The target is the acyl carrier protein of citrate lyase from Synergistales, possibly one domain of the full protein. Citrate lyase splits citrate into acetate and oxaloacetate, and this small subunit carries the acyl group.

Target sequence: MIQKRRGQAGSLESCDALVIVELSDDEKGLLLDLDSPSLLSYEEDMKNAVIDTLSSLGVADALVKVQDRGSLDCTLRARVETAVRRALSTQKNGEMR

The site combines two helical stretches, one around Ile51 to Leu57 and one around Glu81 to Leu88, with nearby strands and loops. Ile51, Leu54, Leu57 and Leu88 offer greasy surface. Asp25, Glu27, Asp61 and Glu81 bring negative charge, while Arg5 and Arg85 bring positive charge.

The binder is a nanobody, a single antibody domain whose loops CDR1, CDR2 and CDR3 do most of the touching. Residues are numbered sequentially along each chain.

Starting binder: QVQLVESGGGLVQAGGSLRLSCGASGTPVSYLKMGWYRQASGKQRELVASIYAYDYTTYADSVKGRFTISRDNAKNTVYLQMNSLKPEDTAVYYCKAARILGGRKVDYWGQGTQVTVSS

Modelled complex:
Amino acid sequence: MIQKRRGQAGSLESCDALVIVELSDDEKGLLLDLDSPSLLSYEEDMKNAVIDTLSSLGVADALVKVQDRGSLDCTLRARVETAVRRALSTQKNGEMR
Amino acid sequence: QVQLVESGGGLVQAGGSLRLSCGASGTPVSYLKMGWYRQASGKQRELVASIYAYDYTTYADSVKGRFTISRDNAKNTVYLQMNSLKPEDTAVYYCKAARILGGRKVDYWGQGTQVTVSS
């Protein structure tokens, strides 16, 4: 039973981030794809925000894609949490909220 | 250092029930990805159930509707309630925990507990 669960949150608007999370039972750990105009200056801060949020949700295996448009740390964390919650709430075959 | 200890395995007749327990030490279970795996003789280890934040759970299709994973944070313990057991459920059951430390996944396994379901 390897079933991927997917959720997203946020937008590509200024000061926001679009976050897509895919949870799976594949035991491959975290795969993180960050795309941000701030990456050269804030890469580690953004990685830590994502990792801290995933850890607080008991998530250790996920593909996470972040398309950032200048989000604040608290915004990024909120989008990650919402995307995870949406992935967990999927009622099979992609029903989303 | 995280340590996991399973208990509750044993011999049971088909149609019966067992509850497995996984006691954790070293870190609260709420900070860990917790799950149950099983390995039947001669087969690969397979995921049975996982539990996440807000008590979201996932199950292998073969056990859905019969098994329930749950968590008691006060006792730092994760459970697997197994109902309507079938001989095909015979296996060694393992508790597994995982977390991300320093950007790297770290896995922790229990010793395993044998469940044998006789027909």

In this starting design, the binder's CDR2 tyrosines lie over the target's Leu57, Arg85 and Leu88, Ile100 in CDR3 packs against Ile51 and Ala60, and Lys33, Lys96 and Lys105 pair with target acids. Every structure and every ranking here is computed; none of it has been measured in a laboratory.

What happens when the starting design, the first current lead, takes two mutations together, Tyr56→Gln in CDR2 and Arg99→Met in CDR3? Tyr56 packs on the target's Leu88 and Ser89 and hydrogen-bonds to Ser89, while Arg99 only grazes Ala60.

Prediction: the double mutant ranks far lower, so the current lead stays. The model finds no reliable placement for it, which leaves no new contacts to read. Nor can the drop be assigned to either mutation.

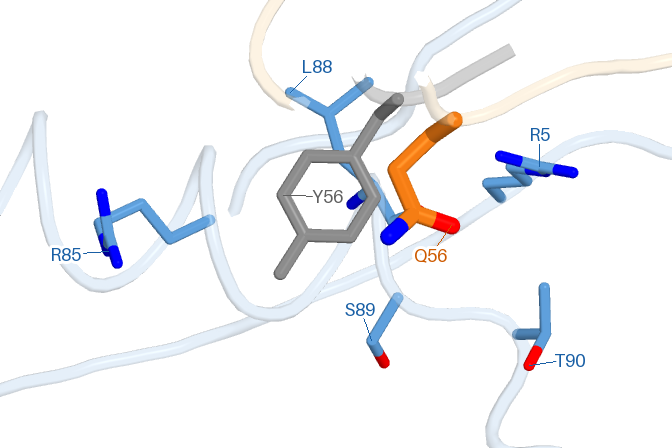
Close-up of Tyr56→Gln, with the old side chain in gray, the new one in orange, and target residues Arg5, Arg85, Leu88, Ser89 and Thr90 in blue. Only one of the repeated predictions is pictured each time, with dashes for its possible hydrogen bonds; the text goes by what most predictions agree on, which may be fewer bonds.

The next step enlarges two CDR2 side chains, Ala53→Met and Thr58→Tyr. Ala53 packs on the target's Leu57 and shares a backbone-to-backbone hydrogen bond with it; Thr58 packs on Arg5. Is there room?

Prediction: this pair scores far below the current lead, which is kept. Again no trustworthy arrangement emerges. One or both of the larger side chains may be too bulky for the space, though the pair cannot say which.

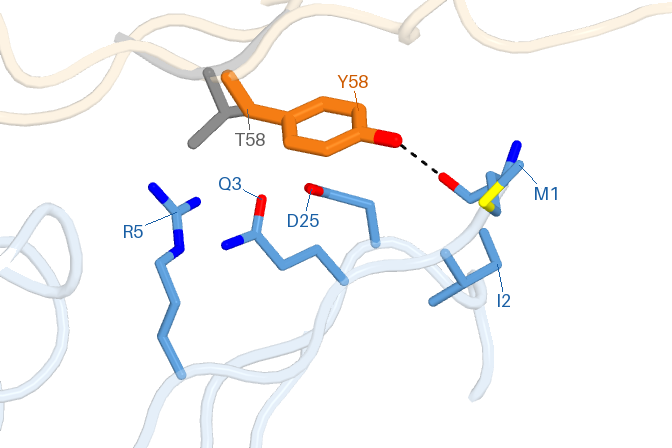
Close-up of Thr58→Tyr, with target residues Met1, Ile2, Gln3, Arg5 and Asp25.

Can a positive charge replace the aromatic ring at the centre of CDR2? The mutation is Tyr54→Arg. Tyr54 packs on the target's Leu57 and Arg85 and hydrogen-bonds to Glu81 and Arg85.

Prediction: it is expected to reduce affinity by a large margin, and the current lead is unchanged. The modelled complex is too uncertain to yield contacts. A likely reason is repulsion, since the mutation sets one arginine beside another, the target's Arg85.

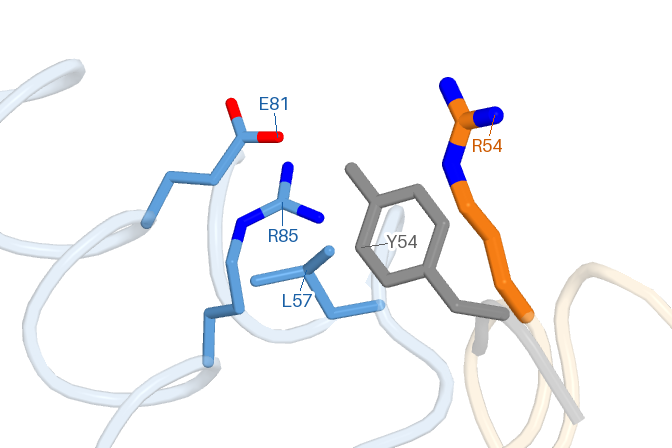
Close-up of Tyr54→Arg laid onto the earlier design's pose, with target residues Leu57, Glu81 and Arg85.

Ala53 comes up again, this time alone, as Ala53→Leu. The alanine still packs on the target's Leu57 and pairs with it backbone to backbone. Does a larger greasy side chain improve the fit?

Prediction: the variant ranks lower, and the current lead stands. Leu53 still packs on Leu57, but the backbone hydrogen bond is gone and neighbouring Tyr54 no longer packs there; Lys105 gains a contact with Ala60. The extra bulk probably holds the loop away from Leu57.

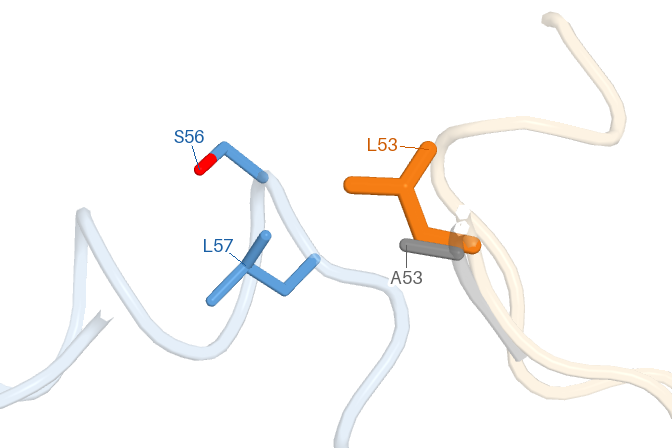
Close-up of Ala53→Leu, with target residues Ser56 and Leu57.

What if two CDR2 tyrosines shrink together, through Tyr52→Leu and Tyr54→His? Tyr52 packs on the target's Leu88, and Tyr54 covers Leu57 and Arg85 with hydrogen bonds to Glu81 and Arg85.

Prediction: affinity is expected to fall, so the current lead holds. Leu52 sits only loosely near Gly58 and Leu88. His54 keeps its packing and hydrogen bond with Arg85 but loses Leu57 and Glu81. Elsewhere, Lys105 loses its salt bridge with Glu27, and Leu47 its packing on Asp25, while Tyr31 gains Ser56. The smaller side chains probably cover less of the surface.

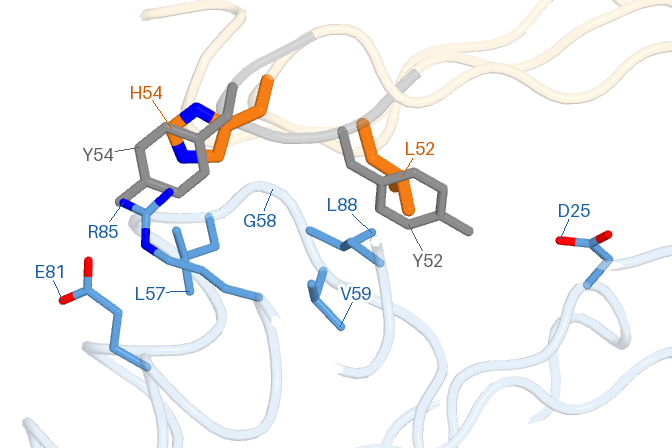
Close-up of Tyr54→His and Tyr52→Leu, with target residues Asp25, Leu57, Gly58, Val59, Glu81, Arg85 and Leu88.

In CDR3, Ile100 packs on the target's Ile51 and Ala60. Does the mutation Ile100→Leu, which keeps the size and greasiness but moves the branch point, matter?

Prediction: it ranks higher and becomes the current lead. Leu100 packs on Leu30, Leu54 and Ala60, and Tyr31 in CDR1 now packs on Ser56. The leucine shape probably suits this greasy pocket better.

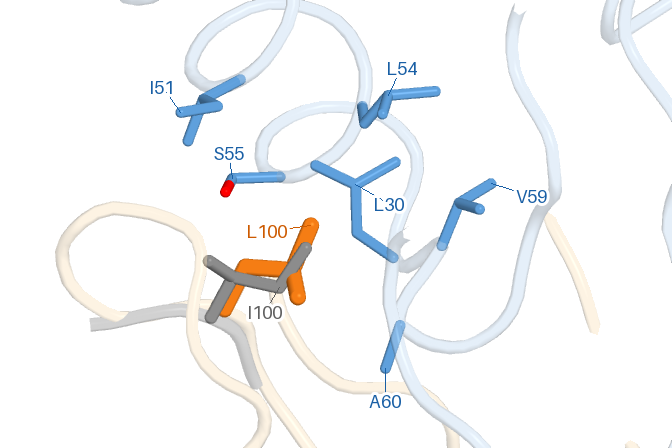
Close-up of Ile100→Leu, with target residues Leu30, Ile51, Leu54, Ser55, Val59 and Ala60.

The following step pairs Leu32→Asn in CDR1 with Tyr54→Val in CDR2. Leu32 only skims the target's Gly58. In the current lead, Tyr54 packs on Leu57, Arg85 and Leu88 and hydrogen-bonds to Glu81. Can valine do enough of that work?

Prediction: the pair scores far below the current lead, which remains. Val54 reaches only Leu57, and Asn32 has no lasting contact. The whole pose shifts: Tyr52 gains Val59 but loses its hydrogen bond to Asp25, while Tyr31 leaves Ser56 and Lys33 leaves Ala60. Valine is probably too small to span the patch that tyrosine covers.

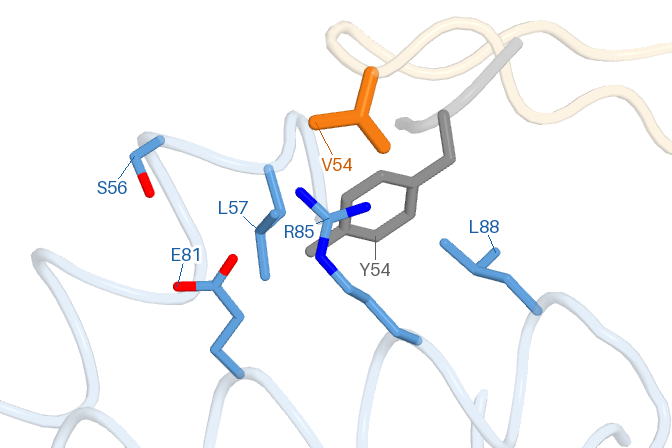
Close-up of Tyr54→Val, with target residues Ser56, Leu57, Glu81, Arg85 and Leu88.

How much do two CDR2 hydroxyl groups matter? The mutations are Tyr52→Phe and Tyr56→Ile. Tyr52 packs on the target's Ile2 and Leu88 and hydrogen-bonds to Asp25; Tyr56 packs on Leu88 and Ser89 and hydrogen-bonds to Ser89.

Prediction: the variant ranks level with the current lead and is not carried forward. Both hydrogen bonds disappear, and Tyr54 loses Leu57 and Glu81, yet Phe52 and Ile56 both still pack on Leu88. That shared greasy cover may offset the losses.

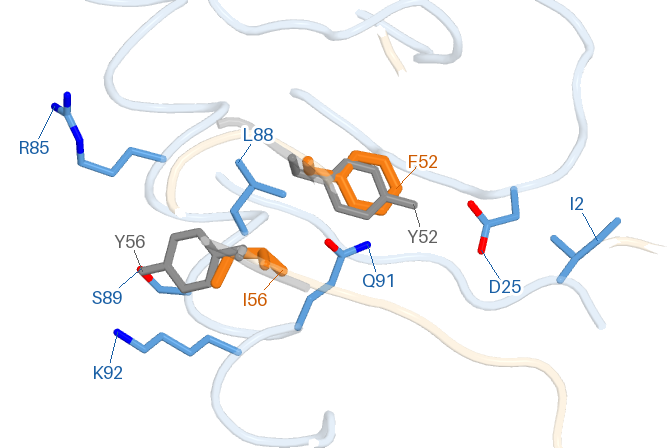
Close-up of Tyr56→Ile and Tyr52→Phe, with target residues Ile2, Asp25, Arg85, Leu88, Ser89, Gln91 and Lys92.

Does one added methyl group in CDR1 change anything? The mutation is Ser30→Thr, at a position that lies loosely near the target's Ser55, Ser56, Leu57 and Gly58.

Prediction: affinity is expected to stay about the same, and the current lead is retained. Thr30 has the same loose neighbours. The change is small and polar character is kept, which fits the flat result.

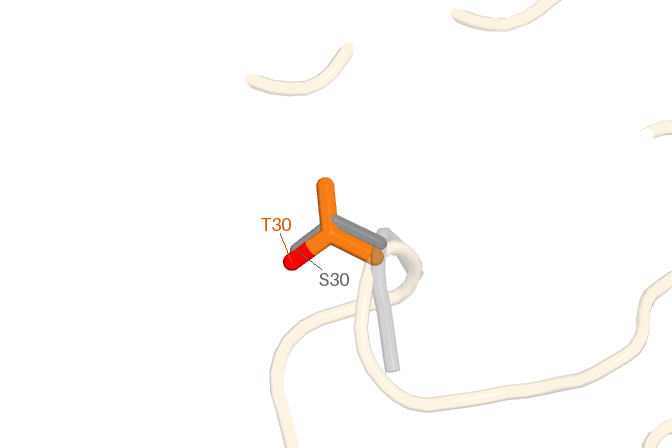
Close-up of Ser30→Thr, where no target residue is close enough to be drawn.

Two aromatic positions now change together, through Tyr31→His in CDR1 and Tyr54→Phe in CDR2. Tyr31 packs on the target's Ser56. Tyr54 packs on Leu57, Arg85 and Leu88 and hydrogen-bonds to Glu81. What does the pair do?

Prediction: it scores above the current lead and replaces it. His31 still packs on Ser56. Phe54 gives up Glu81 but packs on Val84 as well as Leu57, Arg85 and Leu88. Tyr56 moves from Ser89 to Arg5, with both packing and a hydrogen bond. A ring without a hydroxyl may suit this greasy patch, but the two mutations are not separated.

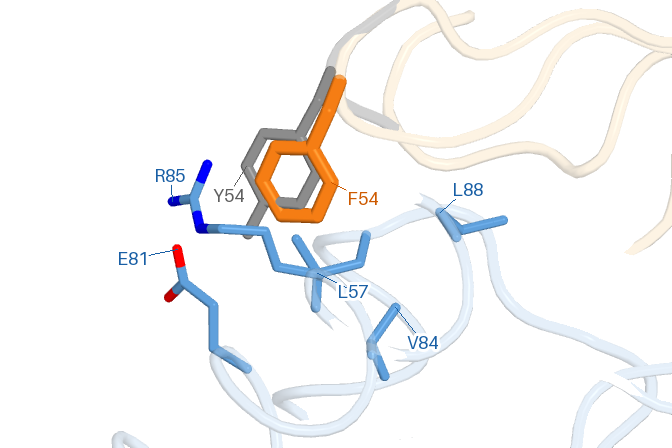
Close-up of Tyr54→Phe, with target residues Leu57, Glu81, Val84, Arg85 and Leu88.

His31 packs on the target's Ser56. Is a small polar side chain enough there, as in the single mutation His31→Ser?

Prediction: it ranks lower, and the current lead is kept. Ser31 only brushes Ser55 and Gly58. Other contacts lapse too: Leu47 with Met1, Tyr52 with Ile2, and Phe54 with Val84. Serine is probably too short to fill the space histidine occupies.

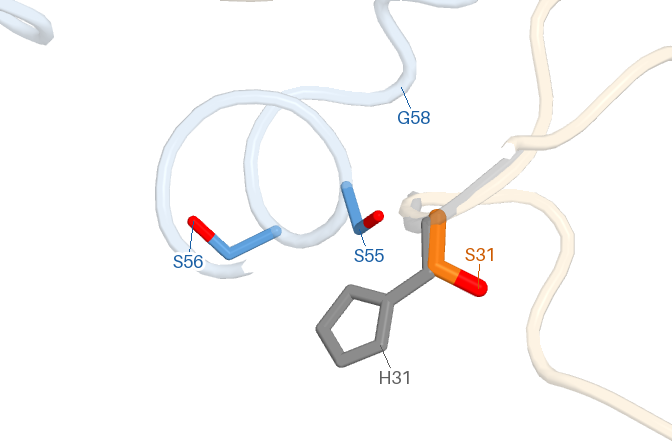
Close-up of His31→Ser, with target residues Ser55, Ser56 and Gly58.

What follows from Leu32→Asn in CDR1 combined with Thr58→Met at the end of CDR2? Leu32 barely meets the target's Gly58, and Thr58 packs on Met1.

Prediction: the pair is expected to reduce affinity, and the current lead stays in place. Asn32 remains loosely beside Gly58, while Met58 packs on Arg5 and Asp25. Tyr37 and Lys105 gain contacts with Glu27, but Lys33 loses Ala60, Tyr52 loses Ile2 and Phe54 loses Val84. With gains and losses mixed, the contacts do not settle the cause.

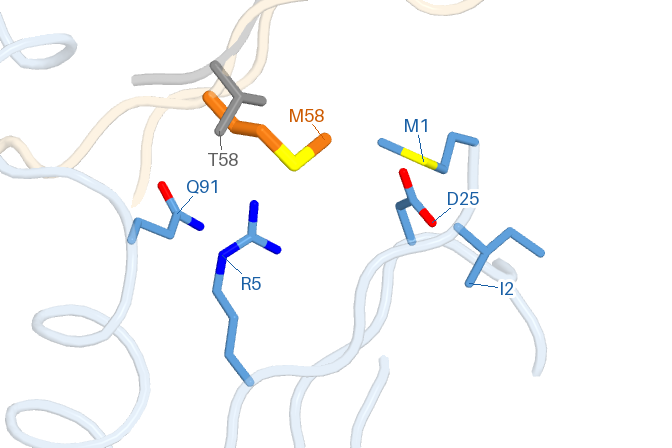
Close-up of Thr58→Met, with target residues Met1, Ile2, Arg5, Asp25 and Gln91.

His31→Ser returns, now joined by Arg99→Lys in CDR3. His31 packs on the target's Ser56; Arg99 lies loosely near Ala60. Does the partner mutation alter the picture?

Prediction: the variant scores below the current lead, which is unchanged. Ser31 again only skims Ser55 and Gly58, and Lys99 stays loosely near Ala60. Phe54 loses Val84 and Thr58 loses Met1. The serine, which ranks lower by itself, could account for the result, as Lys99 keeps the positive charge.

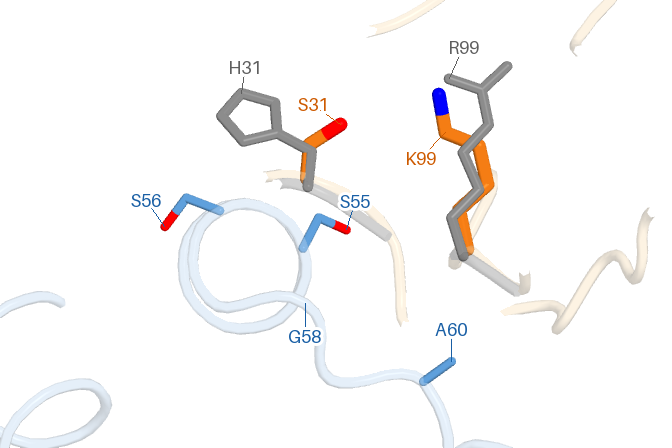
Close-up of His31→Ser and Arg99→Lys, with target residues Ser55, Ser56, Gly58 and Ala60.

Next come Tyr56→Met in CDR2 and Lys105→Trp in CDR3. Tyr56 packs on the target's Ile2, Arg5 and Leu88 and hydrogen-bonds to Arg5. Lys105 forms salt bridges with Glu27 and Asp61 and packs on Gly29, Ala60 and Asp61. Can tryptophan stand in for that lysine?

Prediction: the pair ranks far lower, and the current lead survives. No dependable pose is modelled. Tryptophan's bulk may not fit where lysine sits, though Met56 could share the blame.

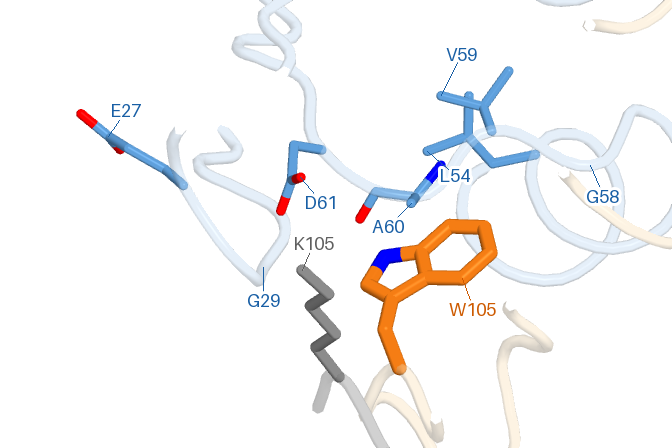
Close-up of Lys105→Trp, with target residues Glu27, Gly29, Leu54, Gly58, Val59, Ala60 and Asp61.

And if Lys105 becomes small and neutral instead, as Lys105→Asn? The lysine still holds its salt bridges with the target's Glu27 and Asp61 and packs on Gly29, Ala60 and Asp61.

Prediction: this single mutation is expected to enhance affinity, and it becomes the current lead. Asn105 packs on Glu27 and Asp61 and hydrogen-bonds to Asp61. Leu100 gains Gly29, Tyr52 gains packing on Asp25, and Gly103 forms a backbone-to-backbone hydrogen bond with Leu30. Tyr37 loses Glu27, Phe54 loses Leu88 and Thr58 loses its packing on Met1. The shorter side chain may let CDR3 settle closer while keeping a polar link to Asp61.

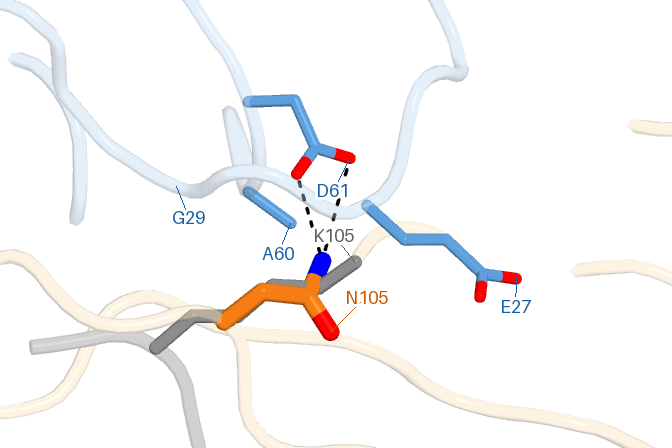
Close-up of Lys105→Asn, with target residues Glu27, Gly29, Ala60 and Asp61.

Do small polar additions help in CDR2? The mutations are Ala53→Ser and Phe54→Tyr. Ala53 packs on the target's Leu57, and Phe54 packs on Leu57, Val84 and Arg85.

Prediction: the double mutant scores far below the current lead, which is retained. Ser53 hydrogen-bonds to the backbone of Leu57, and Tyr54 packs on Arg85 and Leu88. Packing on Leu57 is lost at both positions, but the contacts do not explain so large a drop.

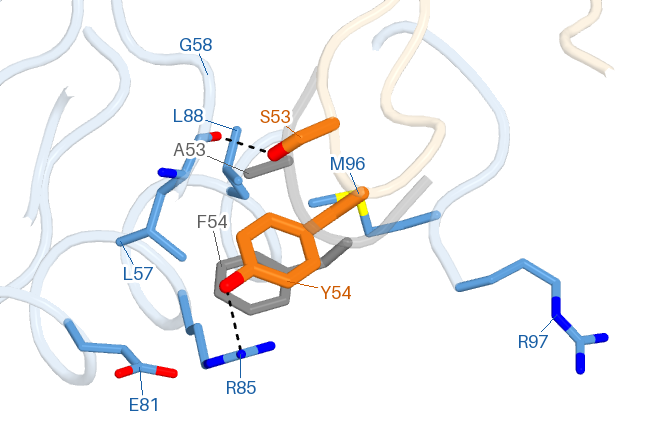
Close-up of Phe54→Tyr and Ala53→Ser, with target residues Leu57, Gly58, Glu81, Arg85, Leu88, Met96 and Arg97.

What becomes of the interface with Tyr56→Asn in CDR2 and Asp107→Ser in CDR3? Tyr56 packs on the target's Ile2, Arg5 and Leu88 and hydrogen-bonds to Arg5. Asp107 places a negative charge near the like-charged Glu27.

Prediction: the pair ranks lower, so the current lead carries on. Asn56 hydrogen-bonds to Arg5 and to the backbone of Leu88 and still packs on Leu88, but it loses Ile2. Ser107 lies loosely near Glu27. Phe54 gains Leu88, while Tyr52 and Thr58 lose hydrogen bonds to the backbones of Ile2 and Met1. Asparagine's smaller surface may contribute.

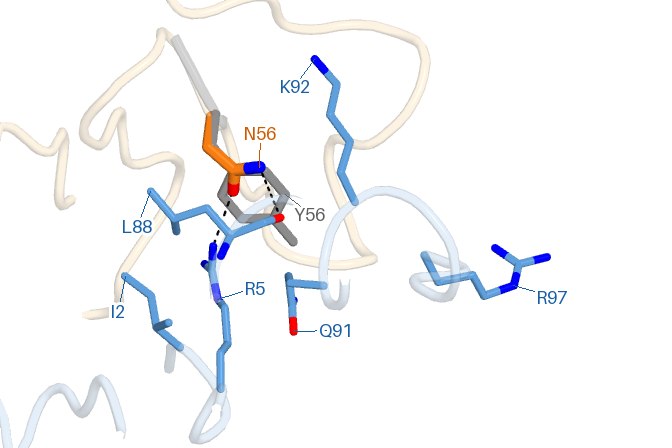
Close-up of Tyr56→Asn, with target residues Ile2, Arg5, Leu88, Gln91, Lys92 and Arg97.

Phe54→Tyr appears again, now with Tyr56→Thr. Phe54 packs on the target's Leu57, Val84 and Arg85; Tyr56 packs on Ile2, Arg5 and Leu88 and hydrogen-bonds to Arg5. Does this pairing behave differently?

Prediction: it ranks about even with the current lead, which is not replaced. Tyr54 packs on Arg85 and Leu88. Thr56 packs on Leu88 and hydrogen-bonds to its backbone. Leu88 is now covered from both positions, which may balance the contacts lost.

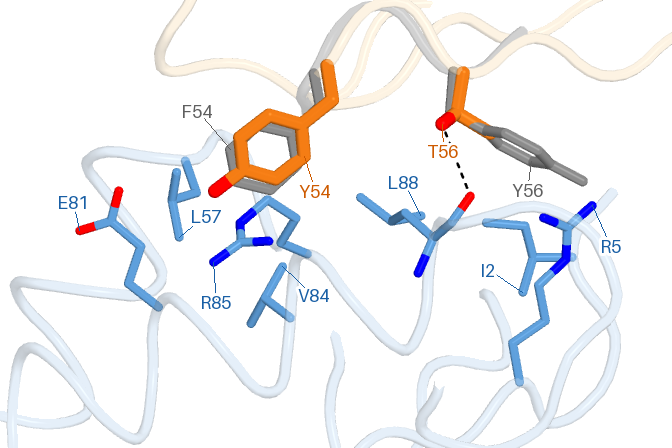
Close-up of Phe54→Tyr and Tyr56→Thr, with target residues Ile2, Arg5, Leu57, Glu81, Val84, Arg85 and Leu88.

In CDR3, what do Arg99→Glu and Asp107→Pro do together? Arg99 only grazes the target's Ala60, and Asp107 sits near Glu27 with the same negative charge.

Prediction: the pair scores above the current lead and takes its place. Glu99 still only grazes Ala60, and Pro107 has no steady contact. Lys33 loses Ala60 and its salt bridge with Asp61, and Leu100 loses Leu30. Removing the like charge beside Glu27 may help, but Asp107→Ser also removes it in a pair that ranks lower, so the cause stays open.

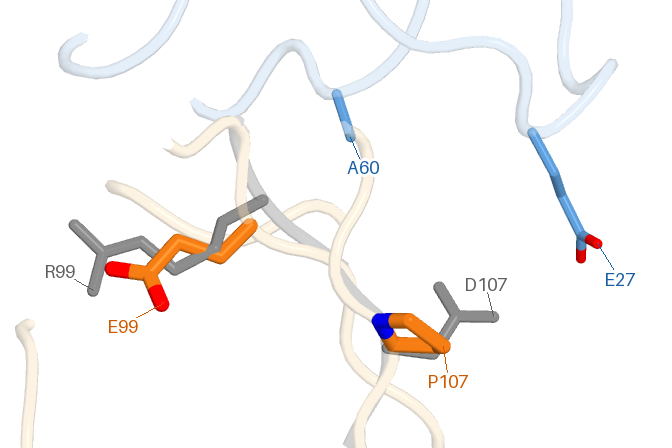
Close-up of Arg99→Glu and Asp107→Pro, with target residues Glu27 and Ala60.

This last lead is the best design overall, and it ranks far higher than the starting binder. It carries Tyr31→His, Tyr54→Phe, Arg99→Glu, Ile100→Leu, Lys105→Asn and Asp107→Pro.

Best binder: QVQLVESGGGLVQAGGSLRLSCGASGTPVSHLKMGWYRQASGKQRELVASIYAFDYTTYADSVKGRFTISRDNAKNTVYLQMNSLKPEDTAVYYCKAAELLGGRNVPYWGQGTQVTVSS

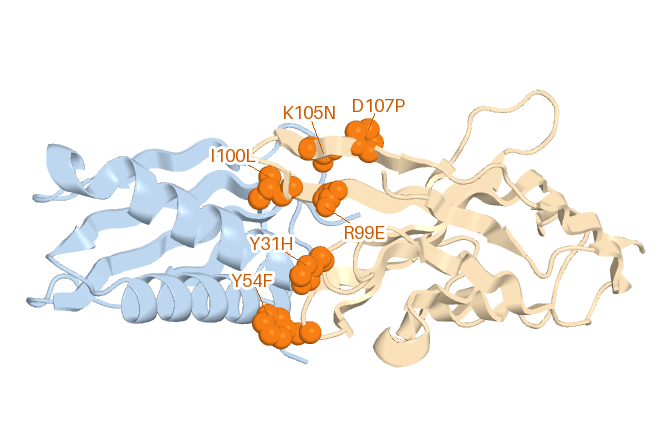
The whole final complex, with the target in pale blue, the binder in pale orange, and the side chains that differ from the start as orange spheres.

What does this target want from a binder? The predictions favor a greasy CDR3 tip, with leucine at position 100 preferred over isoleucine, set among the target's Gly29, Ile51, Leu54 and Ala60. At position 54 they favor a large aromatic side chain over Leu57, Val84 and Arg85. Arginine there fares far worse alone, and valine and histidine appear only in pairs that rank lower. Position 53 is best left as alanine: leucine alone ranks lower, and methionine and serine sit in pairs that fall far.

At position 31, histidine against Ser56 is favored over serine; its advantage over tyrosine is untested by itself. Position 105 favors a compact polar asparagine near Asp61 over lysine, and bulky tryptophan there belongs to a failing pair. Position 56 looks more tolerant, since isoleucine and threonine each appear in pairs that hold level, although glutamine, methionine and asparagine appear in pairs that do not. Threonine at 58 outlasts tyrosine and methionine, again only in pairs.

In the final model, Lys33 and Lys96 form salt bridges with Asp25 and Glu27, so positive charge suits these positions, though neither lysine is ever varied. The things to avoid are extra bulk at 53, positive charge beside Arg85, and small side chains where a ring covers the surface at 31 or 54.